# Tuning a minibinder against an Asp23/Gls24 family protein

The target was an Asp23/Gls24 family envelope stress response protein from Actinomycetes.

Target sequence: MDAASQELTAARIAEIVSRVPGVAALDGGMFGEVATYLPHERILGVRLRDDGSVDVHVTAYRGVPLPQLAARIRRALAENVRIDVTIADIVEPG

Starting minibinder, 64 residues: GEVTVESDDPELKEWFEELLKRMLKGVDPGNFSPELIRRMENQAEIYKSIAEERGSEFRLRIKL

The predicted pose of the binder on its target:
């Protein structure tokens, strides 16, 4: 998969995940180490693995049970590939 | 699922890792109950508050 295809795929995933109720943000880790790196930007919180699996890291709002939130993310992406979900941080709403 | 602590405060990290060892003793890492996840989350909130008072960062990372 070339860089342009990775950008389109990673950007689409980030946009979908950011809209899932209970997700506060895509989360690049404390040092920005979880990302798809592109020549002109970084797409935080999304990694596309060589085996076709997707690695998603999010900051979650406290309140939604975390297993339920992970299920919401997987349903929203509706992919046939393995999706790993990591709750990288938990924050209070509002 | 995997659970790790990220913090720029070595004492808080060490304290929470010791707590995790006790909470996770005998527990299958791939199959955390929702109740166990909630208990870990609640303890992490306490440590996050302590970190904030010290001007530090504290995060509990849970792979689901």
């Amino acid at each position: 998969m070339d860089a342009a295809s990775q950008e389109l795929t990673a950007a689409r995933i980030a946009e979908i995940v950011s809209r899932v109720p209970g997700v506060a943000a895509l989360d690049g880790g404390m040092f920005g180490e979880v990302a798809t790196y592109l020549p002109h930007e970084r797409i935080l919180g999304v990694r596309l693995r060589d085996d076709g699996s997707v690695d998603v890291h999010v900051t979650a709002y406290r309140g939604v049970p975390l297993p339920q939130l992970a299920a919401r993310i997987r349903r929203a992406l509706a992919e046939n590939v393995r999706i790993d979900v990591t709750i990288a941080d938990i924050v209070e709403p509002g | 699922g995997e659970v790790t602590v990220e913090s720029d405060d070595p004492e808080l990290k060490e304290w929470f890792e010791e707590l995790l060892k006790r909470m996770l003793k005998g527990v299958d890492p791939g199959n955390f109950s929702p109740e166990l996840i909630r208990r870990m989350e609640n303890q992490a909130e306490i440590y996050k508050s302590i970190a904030e008072e010290r001007g530090s960062e504290f995060r509990l990372r849970i792979k689901l």

The site on the target included a strand running through Asp84, Val85, Thr86 and Ile87 toward Asp89 and Ile90, and a helix bearing Leu66, Pro67, Ala70 and Arg74. Loops contributed Asp27, Met30, Arg62 and Glu92.

All structures and binding changes described here were computational predictions, not experimental observations. Each candidate was made by mutating the current lead, the best binder design up to that point.

## 1. Lys48→Glu + Phe58→Trp + Arg59→Leu

Relative to the starting design, Lys48→Glu + Phe58→Trp + Arg59→Leu made the predicted interaction much weaker. Lys48, in the binder's second helix, and Arg59, in its second strand, had formed salt bridges with target Asp89, which Phe58 only grazed. Arg59 had also paired with target Asp27. The candidate could not be placed reliably, plausibly because it stripped positive charge from beside an acidic patch.

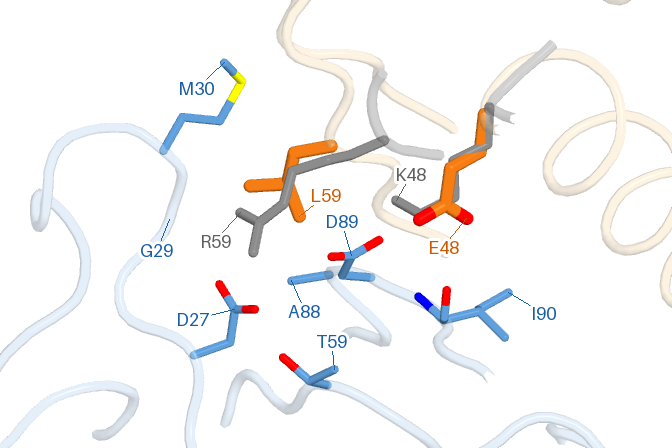
Arg59→Leu and Lys48→Glu overlaid on the earlier pose near target Asp27, Met30 and Asp89, with old side chains gray, new ones orange and target residues blue. In every panel, a dashed line is a polar contact in that particular model; the description keeps to bonds found in a majority of the models.

## 2. Ile62→Leu + Lys63→Tyr

Computed against the starting design, Ile62→Leu + Lys63→Tyr was strongly negative for binding. In the binder's second strand, Ile62 had shared a backbone hydrogen bond with target Ile87, and Lys63 a salt bridge with target Asp84. No dependable binding mode emerged. Tyrosine cannot supply lysine's charge, which may have contributed.

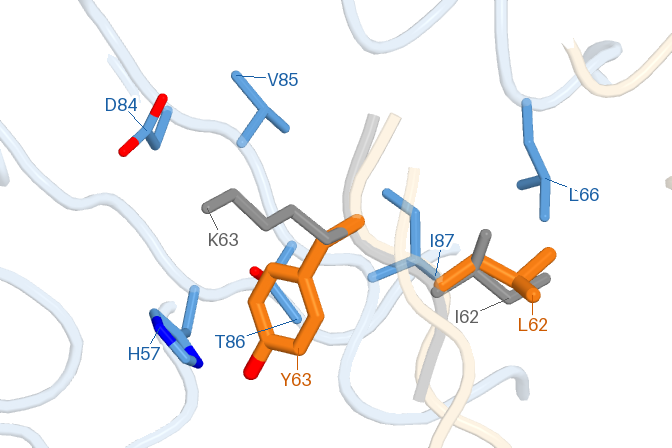
Ile62→Leu and Lys63→Tyr overlaid on the earlier pose along target Asp84 to Ile87.

## 3. Glu6→Gln + Arg59→Lys + Leu64→Arg

Predicted affinity after Glu6→Gln + Arg59→Lys + Leu64→Arg stood far below that of the starting design. The binder's terminal Leu64 had nestled against target Leu66 and Ala70, while Glu6, in its first strand, had rested on target Met30. The new complex was too uncertain to interpret. Putting a charge on a hydrophobic patch was a likely cost, though the shorter Lys59 might also have reached the target's aspartates less well.

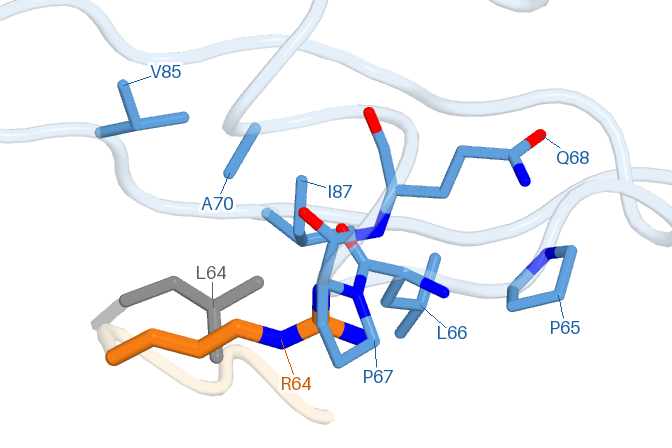
Leu64→Arg overlaid on the earlier pose beside target Leu66, Ala70 and Ile87.

## 4. Asn42→Asp + Ser56→Ala + Ile62→Leu

Asn42→Asp + Ser56→Ala + Ile62→Leu made the modelled interaction stronger than the starting design's. At binder position 42, in the second helix, a hydrogen bond to target Arg62 became a salt bridge, the likeliest source of the gain. Loop position 56 made no lasting contact, and binder Leu62 kept the backbone bond to target Ile87, suggesting that tyrosine had been the trouble in candidate 2. Although binder Glu41 and Leu64 lost contact with target Ile90 and Ile87, respectively, this candidate became the current lead.

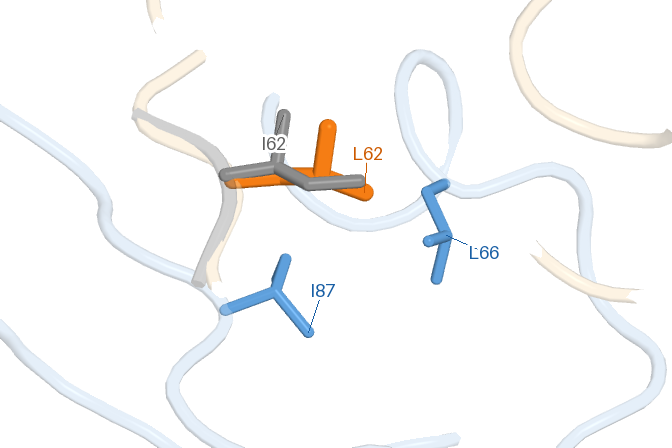
Ile62→Leu beside target Leu66 and Ile87.

## 5. Arg59→Asn + Leu62→Gly

The computed effect of Arg59→Asn + Leu62→Gly was sharply negative for binding compared with the current lead. The binder found no convincing position. Asparagine could not reproduce the salt bridges to target Asp27 and Asp89, and flexible glycine may have loosened the strand that paired with target Ile87.

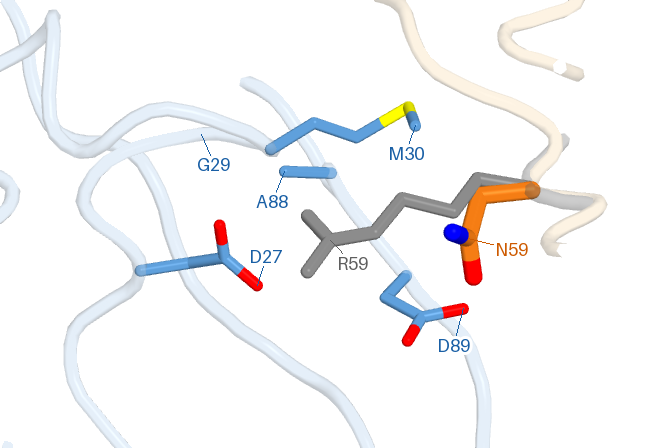
Arg59→Asn overlaid on the earlier pose near target Asp27, Met30 and Asp89.

## 6. Glu45→Trp + Arg59→Phe

Expected affinity after Glu45→Trp + Arg59→Phe fell below that of the current lead. From the binder's second helix, Trp45 spread across target Arg62, Ile90, Val91 and Glu92, while Phe59 still lay against target Met30 and Asp89. However, both positions gave up their salt bridges, and the binder's loop residue Glu57 left Met30. Aromatic packing apparently did not repay the lost charge pairing.

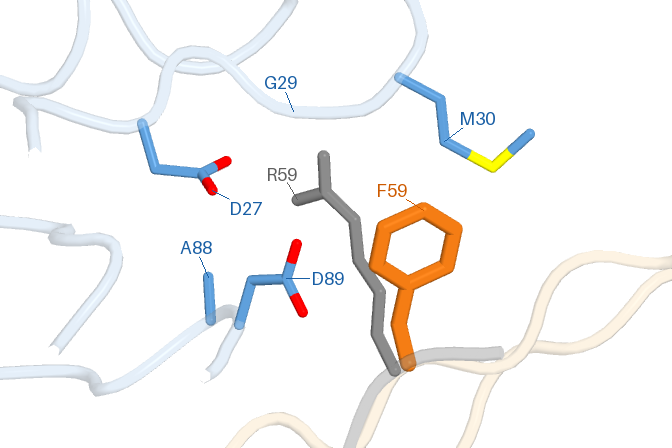
Arg59→Phe near target Asp27, Met30 and Asp89.

## 7. Glu6→Asn + Ile37→Leu

Relative to the current lead, Glu6→Asn + Ile37→Leu strengthened the predicted interaction. Binder Asn6 stayed on target Met30 without holding a negative charge near target Glu33, which probably eased repulsion. In the second helix, Leu37 kept target Pro67 but lost Leu66, and binder Glu41 regained target Ile90. Their separate contributions were unclear, and both mutations were carried forward.

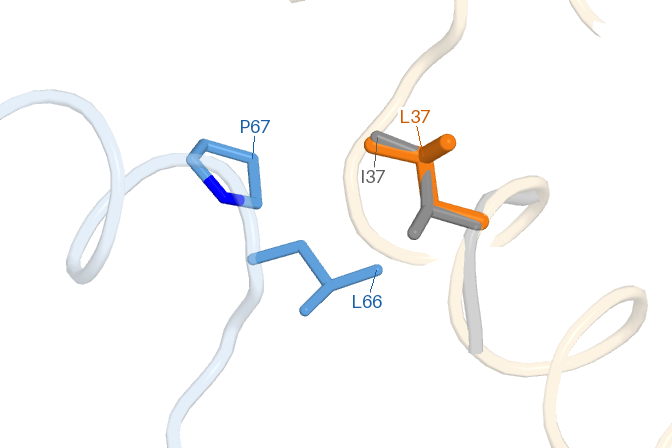
Ile37→Leu beside target Leu66 and Pro67.

## 8. Arg22→Glu + Glu41→Leu

Computed against the current lead, Arg22→Glu + Glu41→Leu was negative for binding. Glu41, in the binder's second helix, had lain against target Leu66 and Ile90; leucine touched target Arg62 and Ile90 instead. Binder Glu45 stopped packing against that arginine, while binder Asp8 reached target Met30. Position 22, in the first helix, had no persistent target contact, so any effect there was presumably indirect.

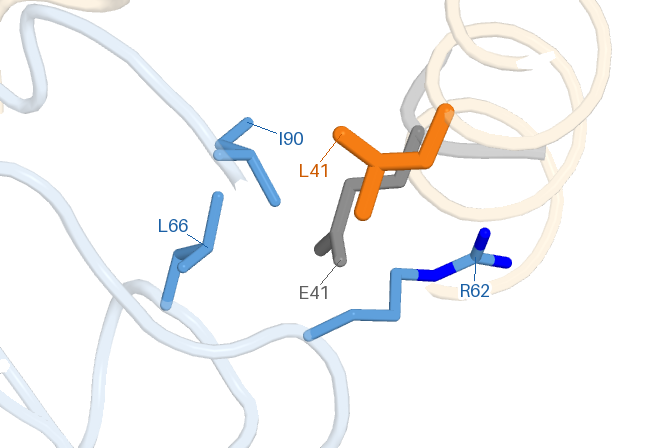
Glu41→Leu among target Arg62, Leu66 and Ile90.

## 9. Glu41→Leu + Tyr47→Phe

Predicted affinity after Glu41→Leu + Tyr47→Phe stood about level with that of the current lead, which was retained. This time binder Leu41 touched target Leu66 as well as Arg62 and Ile90, while position 47, in the same helix, stayed off the interface. Leucine thus seemed tolerable, hinting that Arg22→Glu had contributed to the previous decline.

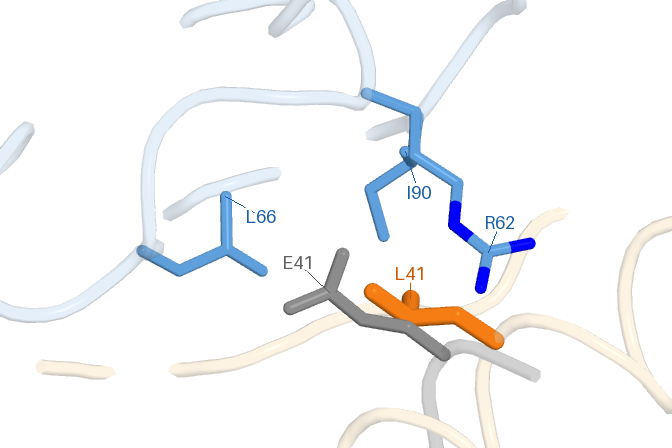
Glu41→Leu with target Arg62, Leu66 and Ile90.

## 10. Leu37→Tyr + Glu41→Leu + Lys63→Tyr

Leu37→Tyr + Glu41→Leu + Lys63→Tyr made the modelled interaction much weaker than the current lead's. No trustworthy complex formed. Because Leu41 had just been tolerated, suspicion fell on the tyrosines: one may have crowded target Pro67, and the other removed the positive charge beside target Asp84, as in candidate 2.

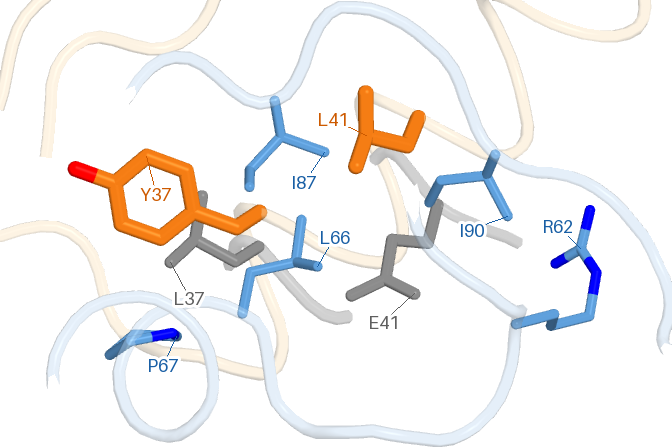
Glu41→Leu and Leu37→Tyr near target Arg62, Leu66, Pro67 and Ile90.

## 11. Leu37→Met + Glu45→Asp + Glu57→Asp

Compared with the current lead, Leu37→Met + Glu45→Asp + Glu57→Asp was computed to be very unfavorable for binding. The original residues had met target Pro67, Arg62 and Met30, respectively. Aspartate keeps glutamate's charge but is one carbon shorter, so lost reach was a possible cause, although the binder's placement was too doubtful to confirm it.

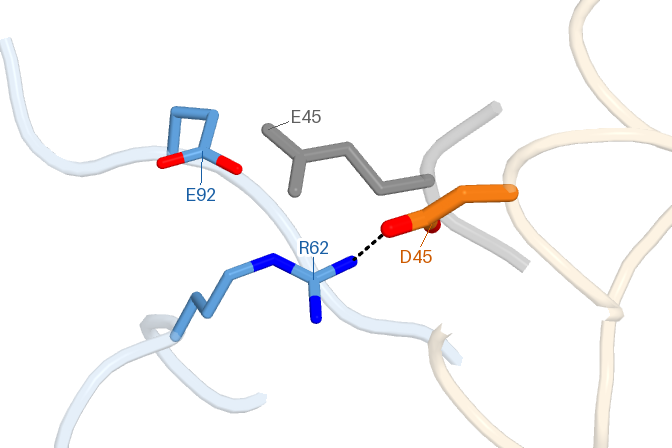
Glu45→Asp near target Arg62 and Glu92.

## 12. Glu45→Gln + Phe58→Tyr + Lys63→Ile

Modelled affinity after Glu45→Gln + Phe58→Tyr + Lys63→Ile lay far below that of the current lead. Binder Gln45 still touched target Arg62 but formed no salt bridge, and Ile63 left target Asp84, merely brushing Val85 and Thr86. Binder position 58 grazed target Asp89 as before, while Glu41 shifted from target Leu66 to Arg62. The loss of complementary charges offered the simplest explanation.

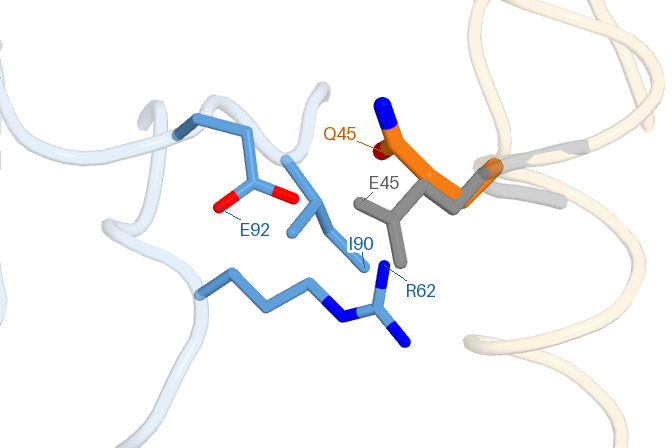
Glu45→Gln beside target Arg62, Ile90 and Glu92.

## 13. Leu37→Ile + Asp42→Asn

Relative to the current lead, Leu37→Ile + Asp42→Asn weakened the predicted interaction. Both mutations restored starting residues. Binder Ile37 recovered target Leu66, but Asn42 offered target Arg62 a hydrogen bond in place of a salt bridge. This supported the value of a negative charge at position 42 without isolating it.

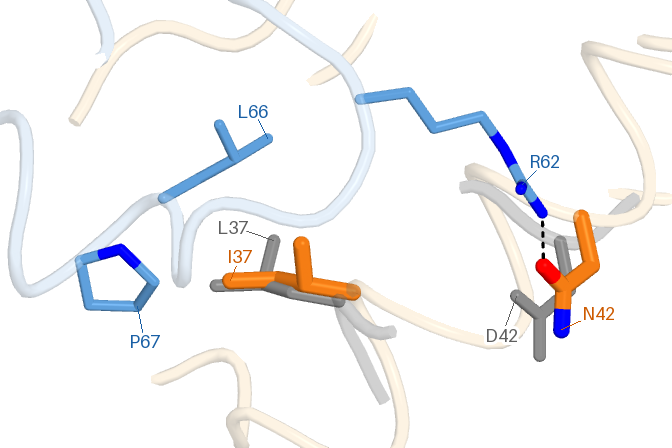
Leu37→Ile and Asp42→Asn near target Arg62, Leu66 and Pro67.

## 14. Trp15→Glu + Pro34→Asp

Computed against the current lead, Trp15→Glu + Pro34→Asp was positive for binding. Position 15, in the binder's first helix, made no sustained target contact before or after. Asp34, in the second helix, only skimmed target Pro67, and binder Glu45 lost its packing against target Arg62. The contacts did not explain the gain. This candidate became the current lead.

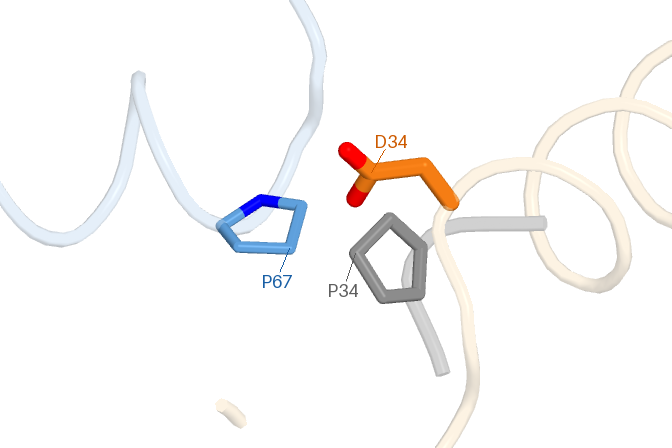
Pro34→Asp near target Pro67.

## 15. Glu57→Tyr + Leu60→Met + Leu62→Asp

Expected affinity after Glu57→Tyr + Leu60→Met + Leu62→Asp stood far below that of the current lead. Binder Glu57 had rested on target Met30, Leu60 had lightly touched target Ile87 through Ile90, and Leu62 had bonded to the Ile87 backbone. No reliable arrangement was found. Aspartate suits strands poorly and may have disrupted the pairing beside this hydrophobic surface.

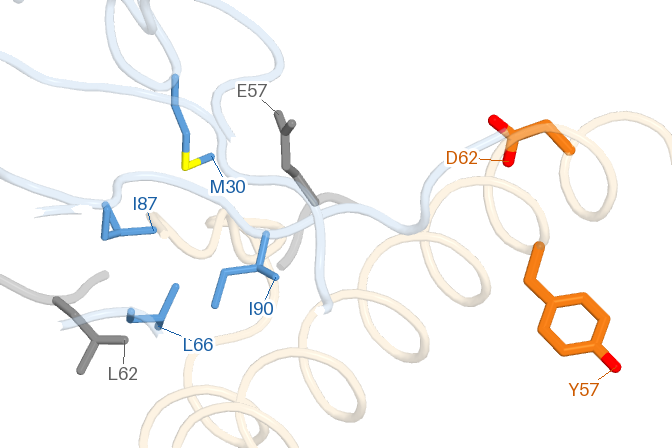
Glu57→Tyr and Leu62→Asp overlaid on the earlier pose near target Met30, Leu66 and Ile87.

## 16. Asp42→Gly + Lys63→Arg

Asp42→Gly + Lys63→Arg made the predicted interaction weaker than the current lead's. Glycine removed the salt bridge to target Arg62, although binder Glu45 resumed packing there. Binder Arg63 lost contact with target Asp84 while staying near the like-charged target Arg49. Either mutation could have caused the decline.

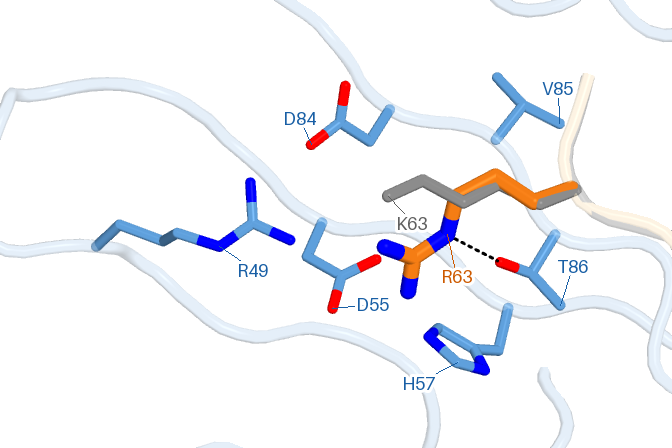
Lys63→Arg near target Arg49, His57 and Asp84.

## What this target wants from a binder

The best design was candidate 14, predicted to bind far better than the start. It carried Glu6→Asn + Trp15→Glu + Pro34→Asp + Ile37→Leu + Asn42→Asp + Ser56→Ala + Ile62→Leu.

Final sequence: GEVTVNSDDPELKEEFEELLKRMLKGVDPGNFSDELLRRMEDQAEIYKSIAEERGAEFRLRLKL

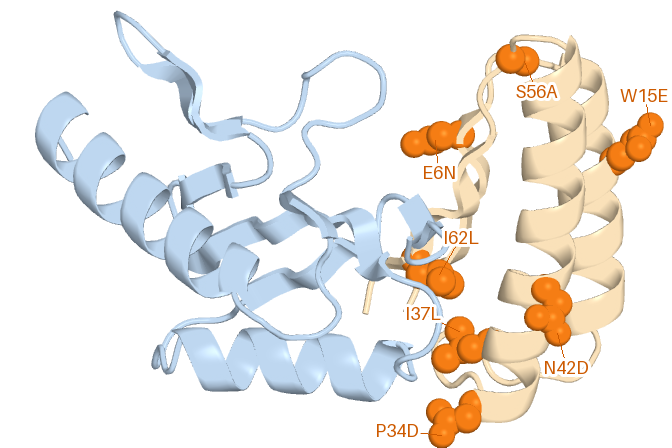
The final complex, with the target pale blue, the binder pale orange and side chains that differ from the start as orange spheres.

The predictions favored a binder whose Leu62 and Leu64 paired through their backbones with target Ile87 and Val85. Aliphatic side chains covered the target helix, Leu64 on Leu66 and Ala70, and Leu37 on Pro67. Matched charges surrounded this core: binder Glu41, Asp42 and Glu45 at target Arg62, binder Lys48 and Arg59 at target Asp89, Arg59 also at target Asp27, and binder Lys63 beside target Asp84. A neutral residue at binder position 6 appeared to suit the surface near target Met30 and Glu33.

The predictions disfavored candidates that replaced binder Arg59 or Lys63, shortened or neutralized Glu45, removed the charge of Asp42, or put glycine or aspartate at position 62 or arginine at 64. Because the mutations came in groups, each of these preferences remained an inference. Overall, the predictions favored keeping the backbone pairing and complementary charges over trading them for hydrophobic bulk.